Engineer: The target is an FkbM family methyltransferase from Bradyrhizobium: MARKVYVDLGANHGHTVRRFKAENPAFIIFAFEPTPSLADKLRRDFRAHDSNVHVMEYAAWITDGIVNFYFGTASDQSSTVLIGKKTSPNWSVNYELPYRAQSIDLDRWLRENTSEDDLIVLKMDIEGAEYKVLKRLLDTGMLKRISDLRVEWHWNRYPLEITEHEHNEIRSAVAAATKLTDWE

The starting minibinder, 66 residues long, is: MFEELSPADREFLRRLIESVRDHARENGDAERGVELAATIIDVQYPEPEDEPIAELAKAVLEEELR

In silico complex, binder last:
Amino acid sequence: MARKVYVDLGANHGHTVRRFKAENPAFIIFAFEPTPSLADKLRRDFRAHDSNVHVMEYAAWITDGIVNFYFGTASDQSSTVLIGKKTSPNWSVNYELPYRAQSIDLDRWLRENTSEDDLIVLKMDIEGAEYKVLKRLLDTGMLKRISDLRVEWHWNRYPLEITEHEHNEIRSAVAAATKLTDWE
Amino acid sequence: MFEELSPADREFLRRLIESVRDHARENGDAERGVELAATIIDVQYPEPEDEPIAELAKAVLEEELR
């Protein structure tokens, strides 16, 4: 029988995962968080309550391997794999000291760990990485497997890496391929 | 002290310490990398209940890079 699956890319401290789980108790949850300490905290937070929350200690990406991962200077700011994030006086990205995080090819993971019969809700808040990841999912046809895609777009935070034209092209193709919600 | 951290916290620190050592080799400034890593630890452990883990992590960081 088809499963109800929620995939949370960039789970961070787990606020969205916790909210989704409370509202949708029948879903199996895969929460992606590339740092070991936050991933373990997520596992501890959910261990006593539910075997249906699975924490994936990976940065969702286009290849399996190692990626440079750059932390923001404030805990409520998402970390990134992209260079060139716009900064402000109260916020910056620590590009001097990259953290080597494990990456996972999201297309491969979806192909191996889900089926066409699953109801898949996927939330993507991955600080600019969404463009390369979504292009790969478009190219492979994997987006048709996703029932509800929710994306926080970051093109305007990375003006040297992502043009508005590239954003518009990817977003339009994604919206044609699946149910898309612009997240915040 | 290191063994008092969870396996996950130890792995995070191990990778962070490796990055600090790489930074020191590339830049010739051992203190700068340690300062940056301490900031990252604070970001990674931001809640009041995390403070003991963050302080232990910083102590381990300083010991391993002394």

Where do they meet?

Analyst: Binder helix 1 lays Phe12 against target Pro36, Ser37, Phe71 and Tyr99. Helix 2 brings Leu36 and Ile40 to target Leu97, and Arg32 to target Glu96. All structures and outcomes here are computed; none is measured.

Engineer: The first candidate edits binder helix 2 with p.Glu31Ala and p.Val43Ser. How does it compare?

Analyst: It is superior by the score and becomes the template. Val43 rests on target Thr73 and Ala74, whereas the smaller, polar serine only grazes target His13 and Gln77. Position 31 has no stable contact either way, and the contacts don't explain the gain.

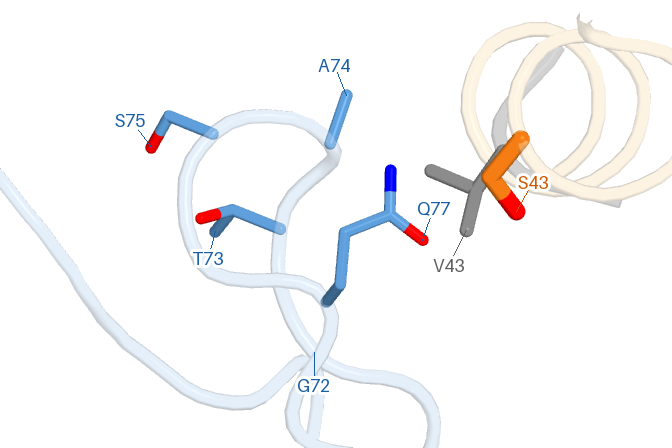
p.Val43Ser near target Thr73, Ala74 and Gln77, with the old side chain gray, the new orange and target residues blue. Dashes in these pictures mark polar contacts in a single prediction; the text follows the consensus of the predictions, so the two can differ.

Engineer: What about p.Phe12Trp with p.Leu36His?

Analyst: Far inferior by the score, with no reliable placement on the target. Tryptophan may overfill Phe12's space by target Pro36 and Tyr99, or polar histidine may be a poor substitute for leucine against target Leu97.

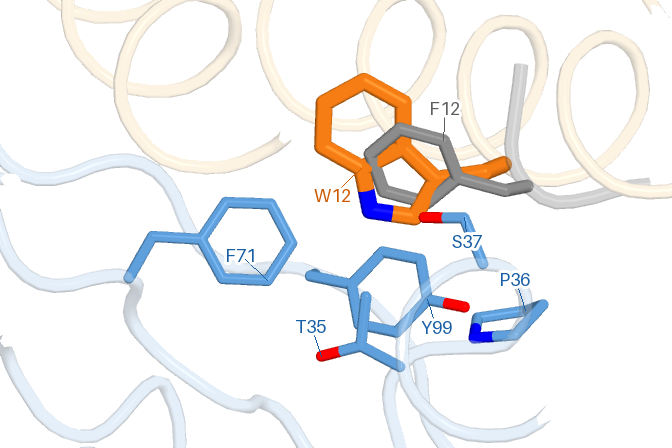
p.Phe12Trp with target Pro36, Phe71 and Tyr99.

Engineer: And p.Ala8Trp in helix 1 with p.Gly33Tyr in helix 2?

Analyst: By the score, far inferior, and the binding mode becomes uncertain. Ala8 touches target Pro36 and Asp40, and Gly33 skims target Leu97. Either spot may lack room for an aromatic ring.

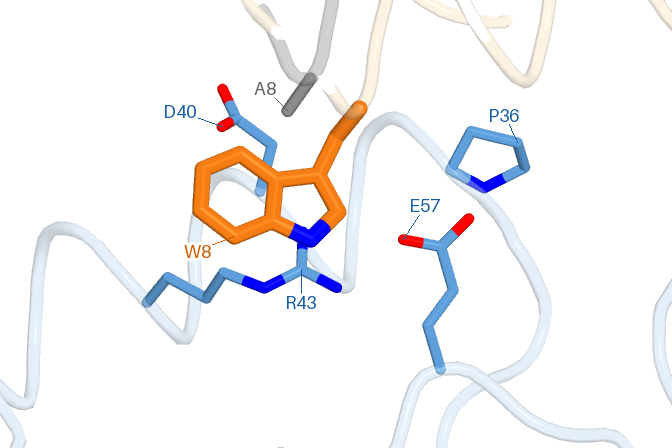
p.Ala8Trp with target Pro36 and Asp40.

Engineer: What do p.Ala8Pro and p.Gln44Val do?

Analyst: This candidate is far superior by the score and is the new template. Proline, well suited to a helix's first turn, keeps alanine's contacts. Valine trades glutamine's hydrogen bond to target Thr35 for nonpolar contact there, still touching target Leu38 and Phe71. Binder Asp9 gains a hydrogen bond to target Ser37, and binder Leu16 reaches target Tyr99. The fit seems snugger, though neither edit can take the credit alone.

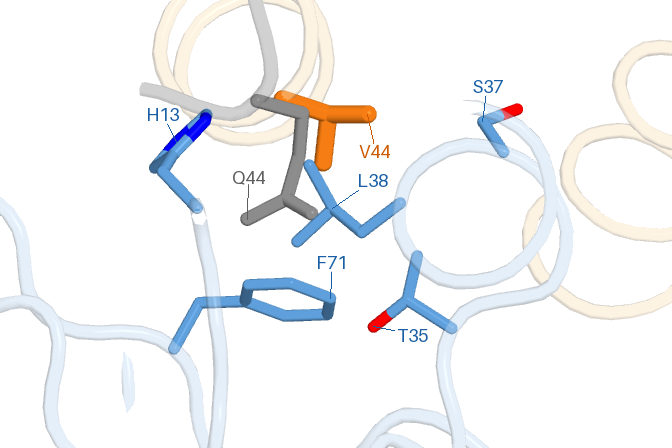
p.Gln44Val with target Thr35, Leu38 and Phe71.

Engineer: How about p.Ile40Tyr, with p.Glu47Asp in the loop after helix 2?

Analyst: It is inferior by the score, so the template stays. Tyrosine keeps isoleucine's contact with target Phe71, adds target Leu97, and hydrogen-bonds to the backbone of target Asn94 and Leu97. Position 47 stays disengaged. The added contacts don't account for the decline.

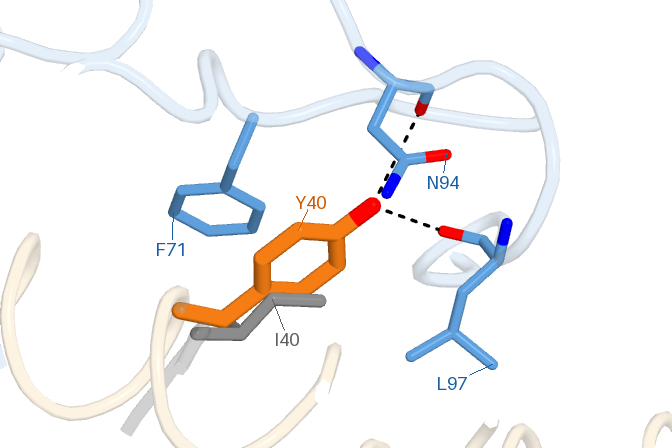
p.Ile40Tyr with target Phe71, Asn94 and Leu97.

Engineer: Take p.Pro8Gly and p.His23Tyr, both in helix 1.

Analyst: That pair is inferior by the score. Glycine replaces proline's packing with backbone hydrogen bonds to target Ser37 and Asp40, but may loosen the helix. Tyrosine still touches target Glu96 and Leu97, without histidine's hydrogen bond to Glu96. Binder Asp9 and Tyr45 also lose their bonds to target Ser37.

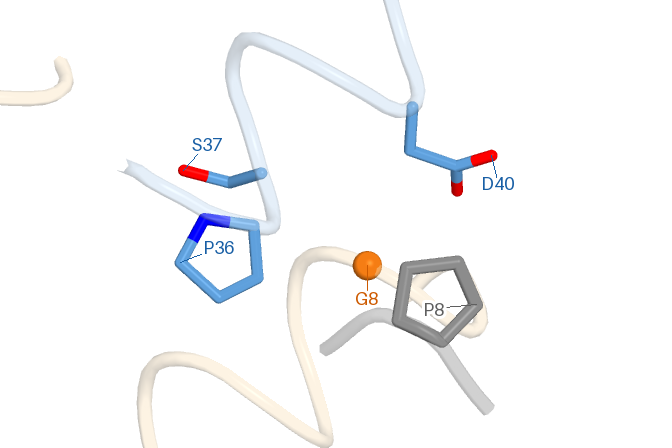
p.Pro8Gly with target Pro36, Ser37 and Asp40.

Engineer: What of p.Arg15Lys in helix 1 with p.Ile40Val?

Analyst: By the score it is inferior, though the partners remain target Tyr99 for position 15 and target Phe71 for 40. Lysine lacks arginine's flat guanidinium and valine is a carbon short, so either may cover its ring less well.

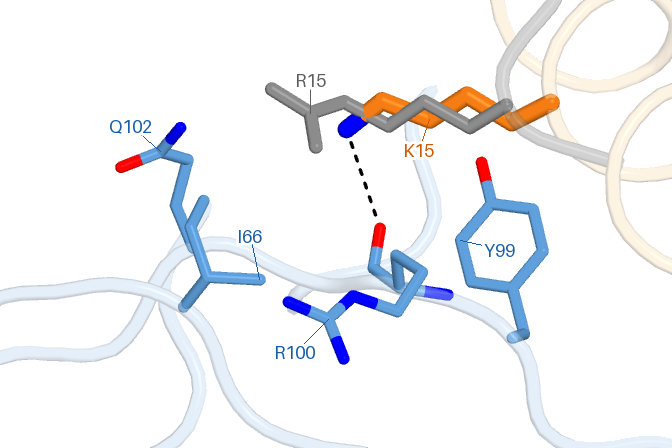
p.Arg15Lys with target Tyr99 and Arg100.

Engineer: And p.Phe12Ile with p.Ser43Asn?

Analyst: Far inferior by the score. Isoleucine keeps target Pro36 and Tyr99 but loses Thr35. Asparagine meets target Phe71, giving up Ser43's backbone hydrogen bond to target His13. The binder shifts and Pro8 loses both contacts, suggesting that one or both original side chains help seat it.

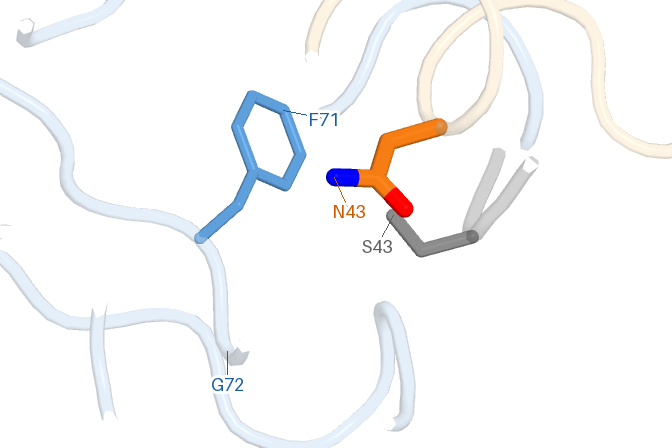
p.Ser43Asn with target Phe71 and Gly72.

Engineer: Suppose p.Pro8Leu accompanies p.Leu36His.

Analyst: The candidate is far inferior by the score and has no dependable docking. Leucine may crowd target Pro36 and Asp40. Histidine at 36 again accompanies a large drop, which casts suspicion on it without isolating it.

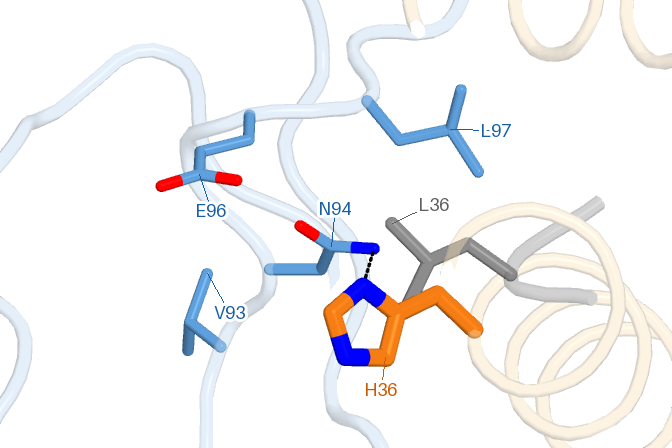
p.Leu36His with target Glu96 and Leu97.

Engineer: What happens with p.Leu36Ala and the loop edit p.Tyr45Val?

Analyst: It comes out far inferior by the score, its position unresolved. Alanine is probably too short to cover target Glu96 and Leu97 as leucine does, and valine has no hydroxyl to replace Tyr45's hydrogen bond to target Ser37.

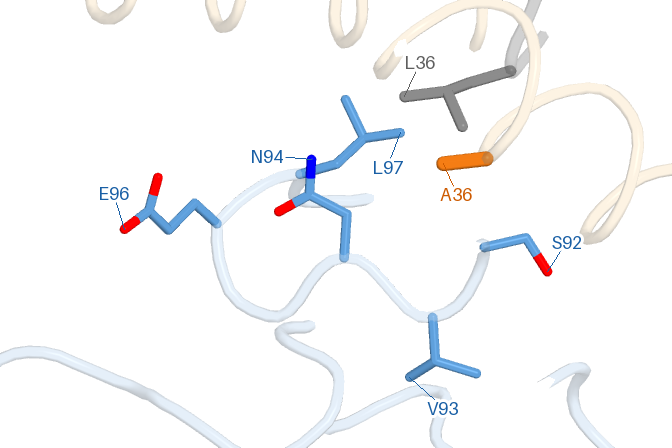
p.Leu36Ala with target Asn94, Glu96 and Leu97.

Engineer: How do p.Leu16Phe in helix 1 and p.Ser43His fare?

Analyst: They are far inferior by the score. Phenylalanine touches target Leu97 instead of leucine's partner, target Tyr99. Histidine keeps the backbone bond to target His13 and adds target Phe71. Losing the Tyr99 contact may matter, as may the extra bulk.

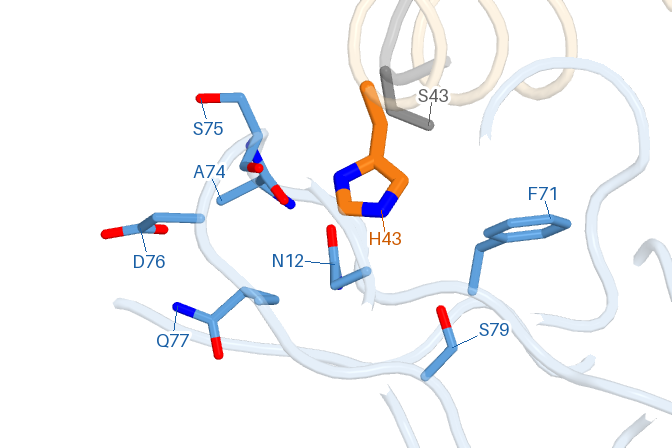
p.Ser43His with target Phe71, Ala74 and Gln77.

Engineer: And p.Pro8Arg with p.Leu36Met?

Analyst: By the score, far inferior, with no trustworthy arrangement. Arginine could in principle pair with target Asp40, but may be too long for proline's spot. Methionine is nonpolar, yet more flexible than leucine, and may sit less firmly on target Leu97.

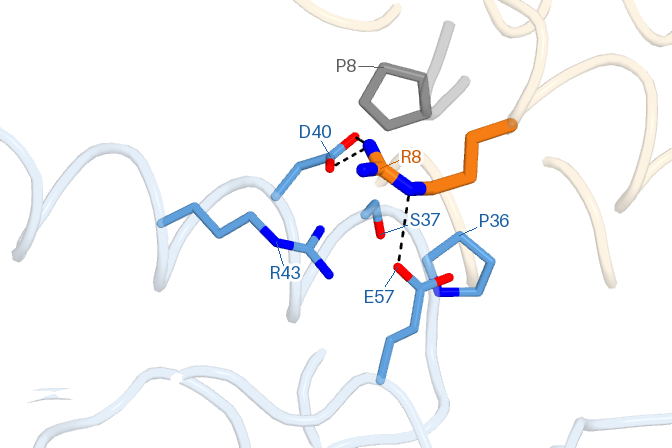
p.Pro8Arg with target Pro36, Asp40 and Glu57.

Engineer: What about p.Phe12Tyr with p.Thr39Asn in helix 2?

Analyst: This one is far inferior by the score, and where it sits is unclear. Thr39 has no lasting target contact, so suspicion falls on the hydroxyl added among target Thr35, Pro36 and Tyr99, although asparagine could also weaken the helix.

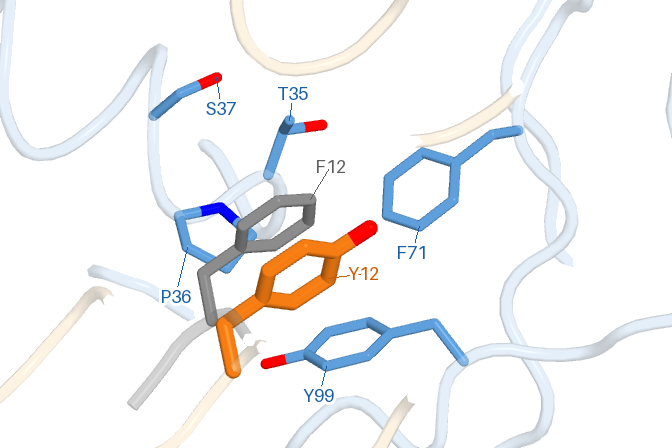
p.Phe12Tyr with target Thr35, Pro36 and Tyr99.

Engineer: Consider the helix 2 neighbours p.Arg32Ser and p.Gly33Pro.

Analyst: The result is inferior by the score. Serine loses arginine's salt bridge to target Glu96. Proline touches target Leu97 more fully than glycine, but may distort the helix. Binder His23 also loses its hydrogen bond to Glu96, so that acid gives up two polar partners.

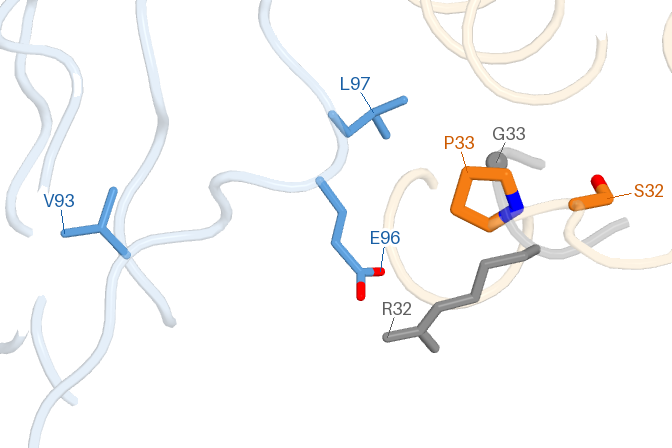
p.Arg32Ser and p.Gly33Pro with target Val93, Glu96 and Leu97.

Engineer: What do p.Phe12Arg and, in helix 2, p.Ala37Val give?

Analyst: A candidate far inferior by the score, lacking a credible docked structure. Arginine would put a charge into Phe12's largely nonpolar niche. Ala37 only brushes target Leu97, and branched valine may crowd it or strain the helix.

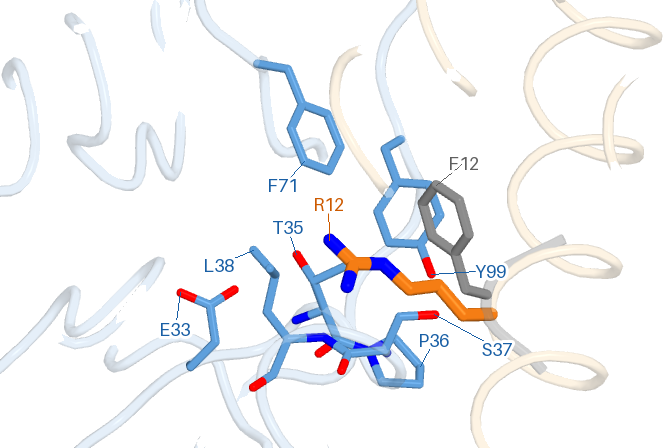
p.Phe12Arg laid onto the template's pose, with target Thr35, Pro36 and Tyr99.

Engineer: And p.Ile40Arg with p.Val44Tyr?

Analyst: Far inferior by the score, with the placement in doubt. Both compact nonpolar side chains against target Phe71 are replaced. The charge at 40 may be unwelcome, or tyrosine may not fit by target Thr35 and Leu38.

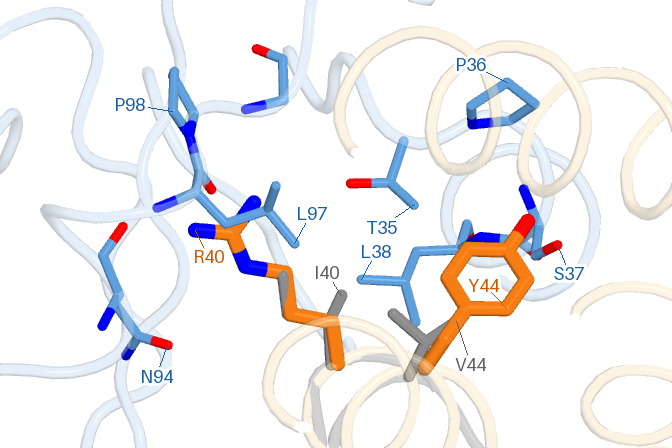
p.Val44Tyr and p.Ile40Arg laid onto the template's pose, with target Thr35, Leu38 and Leu97.

Engineer: How does p.Glu11Ser in helix 1 do with p.Ile40Ser?

Analyst: It ranks as inferior by the score. Position 11 still touches target Pro36, and 40 still touches target Phe71. Serines offer less nonpolar surface and favor helices less, which may explain the drop.

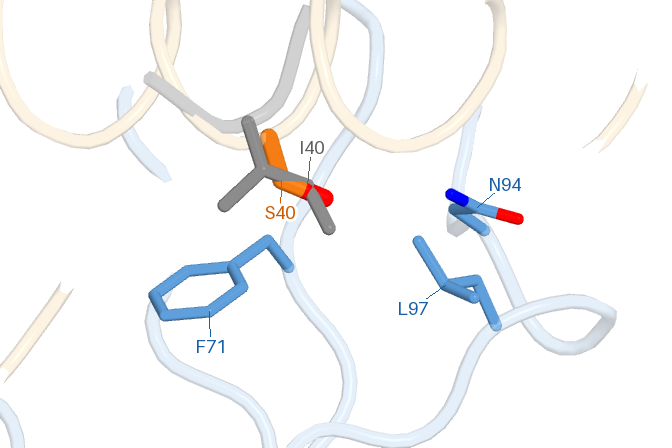
p.Ile40Ser with target Phe71, Asn94 and Leu97.

Engineer: What about p.Leu16Tyr and p.Asp22Ile, both in helix 1?

Analyst: By the score, they are far inferior. Tyrosine keeps target Tyr99, adds target Leu97 and Pro98, and hydrogen-bonds to Leu97's backbone. Isoleucine forfeits Asp22's salt bridge to target Arg100, and binder Asp9, His23 and Ser43 lose hydrogen bonds. The larger ring may unsettle the interface, but the lost bridge could matter too.

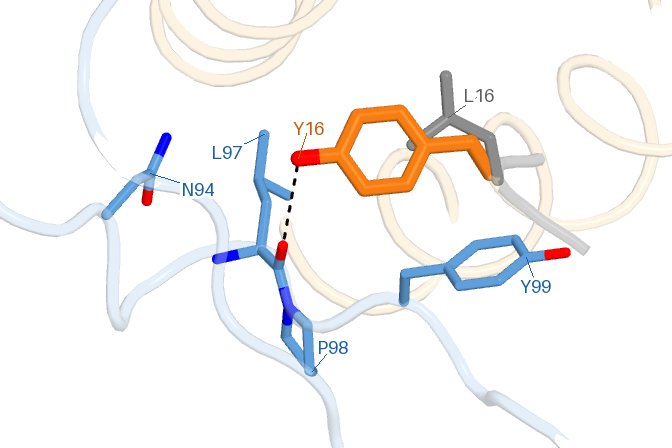
p.Leu16Tyr with target Leu97, Pro98 and Tyr99.

Engineer: Which design is best overall?

Analyst: The template carrying p.Ala8Pro, p.Glu31Ala, p.Val43Ser and p.Gln44Val. It is far superior to the start by the score, with a confidently predicted interface.

Its sequence is: MFEELSPPDREFLRRLIESVRDHARENGDAARGVELAATIIDSVYPEPEDEPIAELAKAVLEEELR

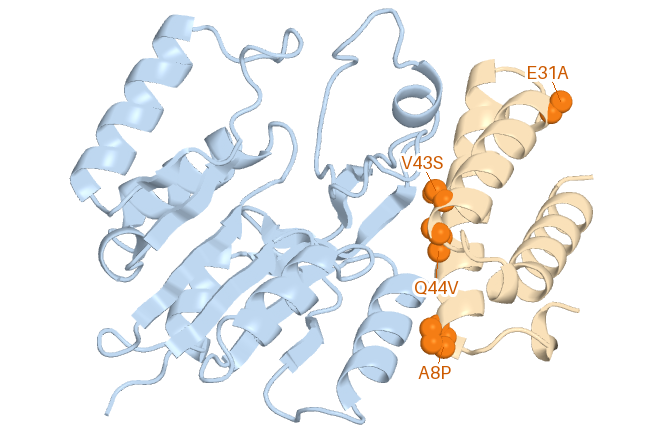
The final complex, target pale blue and binder pale orange, with side chains that differ from the start as orange spheres.

Engineer: So what does this target want from a binder?

Analyst: The predictions favor a close-fitting nonpolar core: binder Phe12 and Leu16 on target Tyr99, Leu36 on target Leu97, and Ile40 and Val44 on target Phe71. They favor compact side chains at the edges, with binder Pro8 by target Pro36 and Ser43 by target His13. Around that core, the best design pairs binder Asp9 and Tyr45 with target Ser37, Asp22 with target Arg100, and His23 and Arg32 with target Glu96.

They disfavor bulk at binder positions 8, 16, 43 and 44, replacing Phe12, Leu36 or Ile40, and giving up salt bridges. Since the edits come in pairs, each single-position preference is an inference, and extra contacts alone don't promise better predicted binding.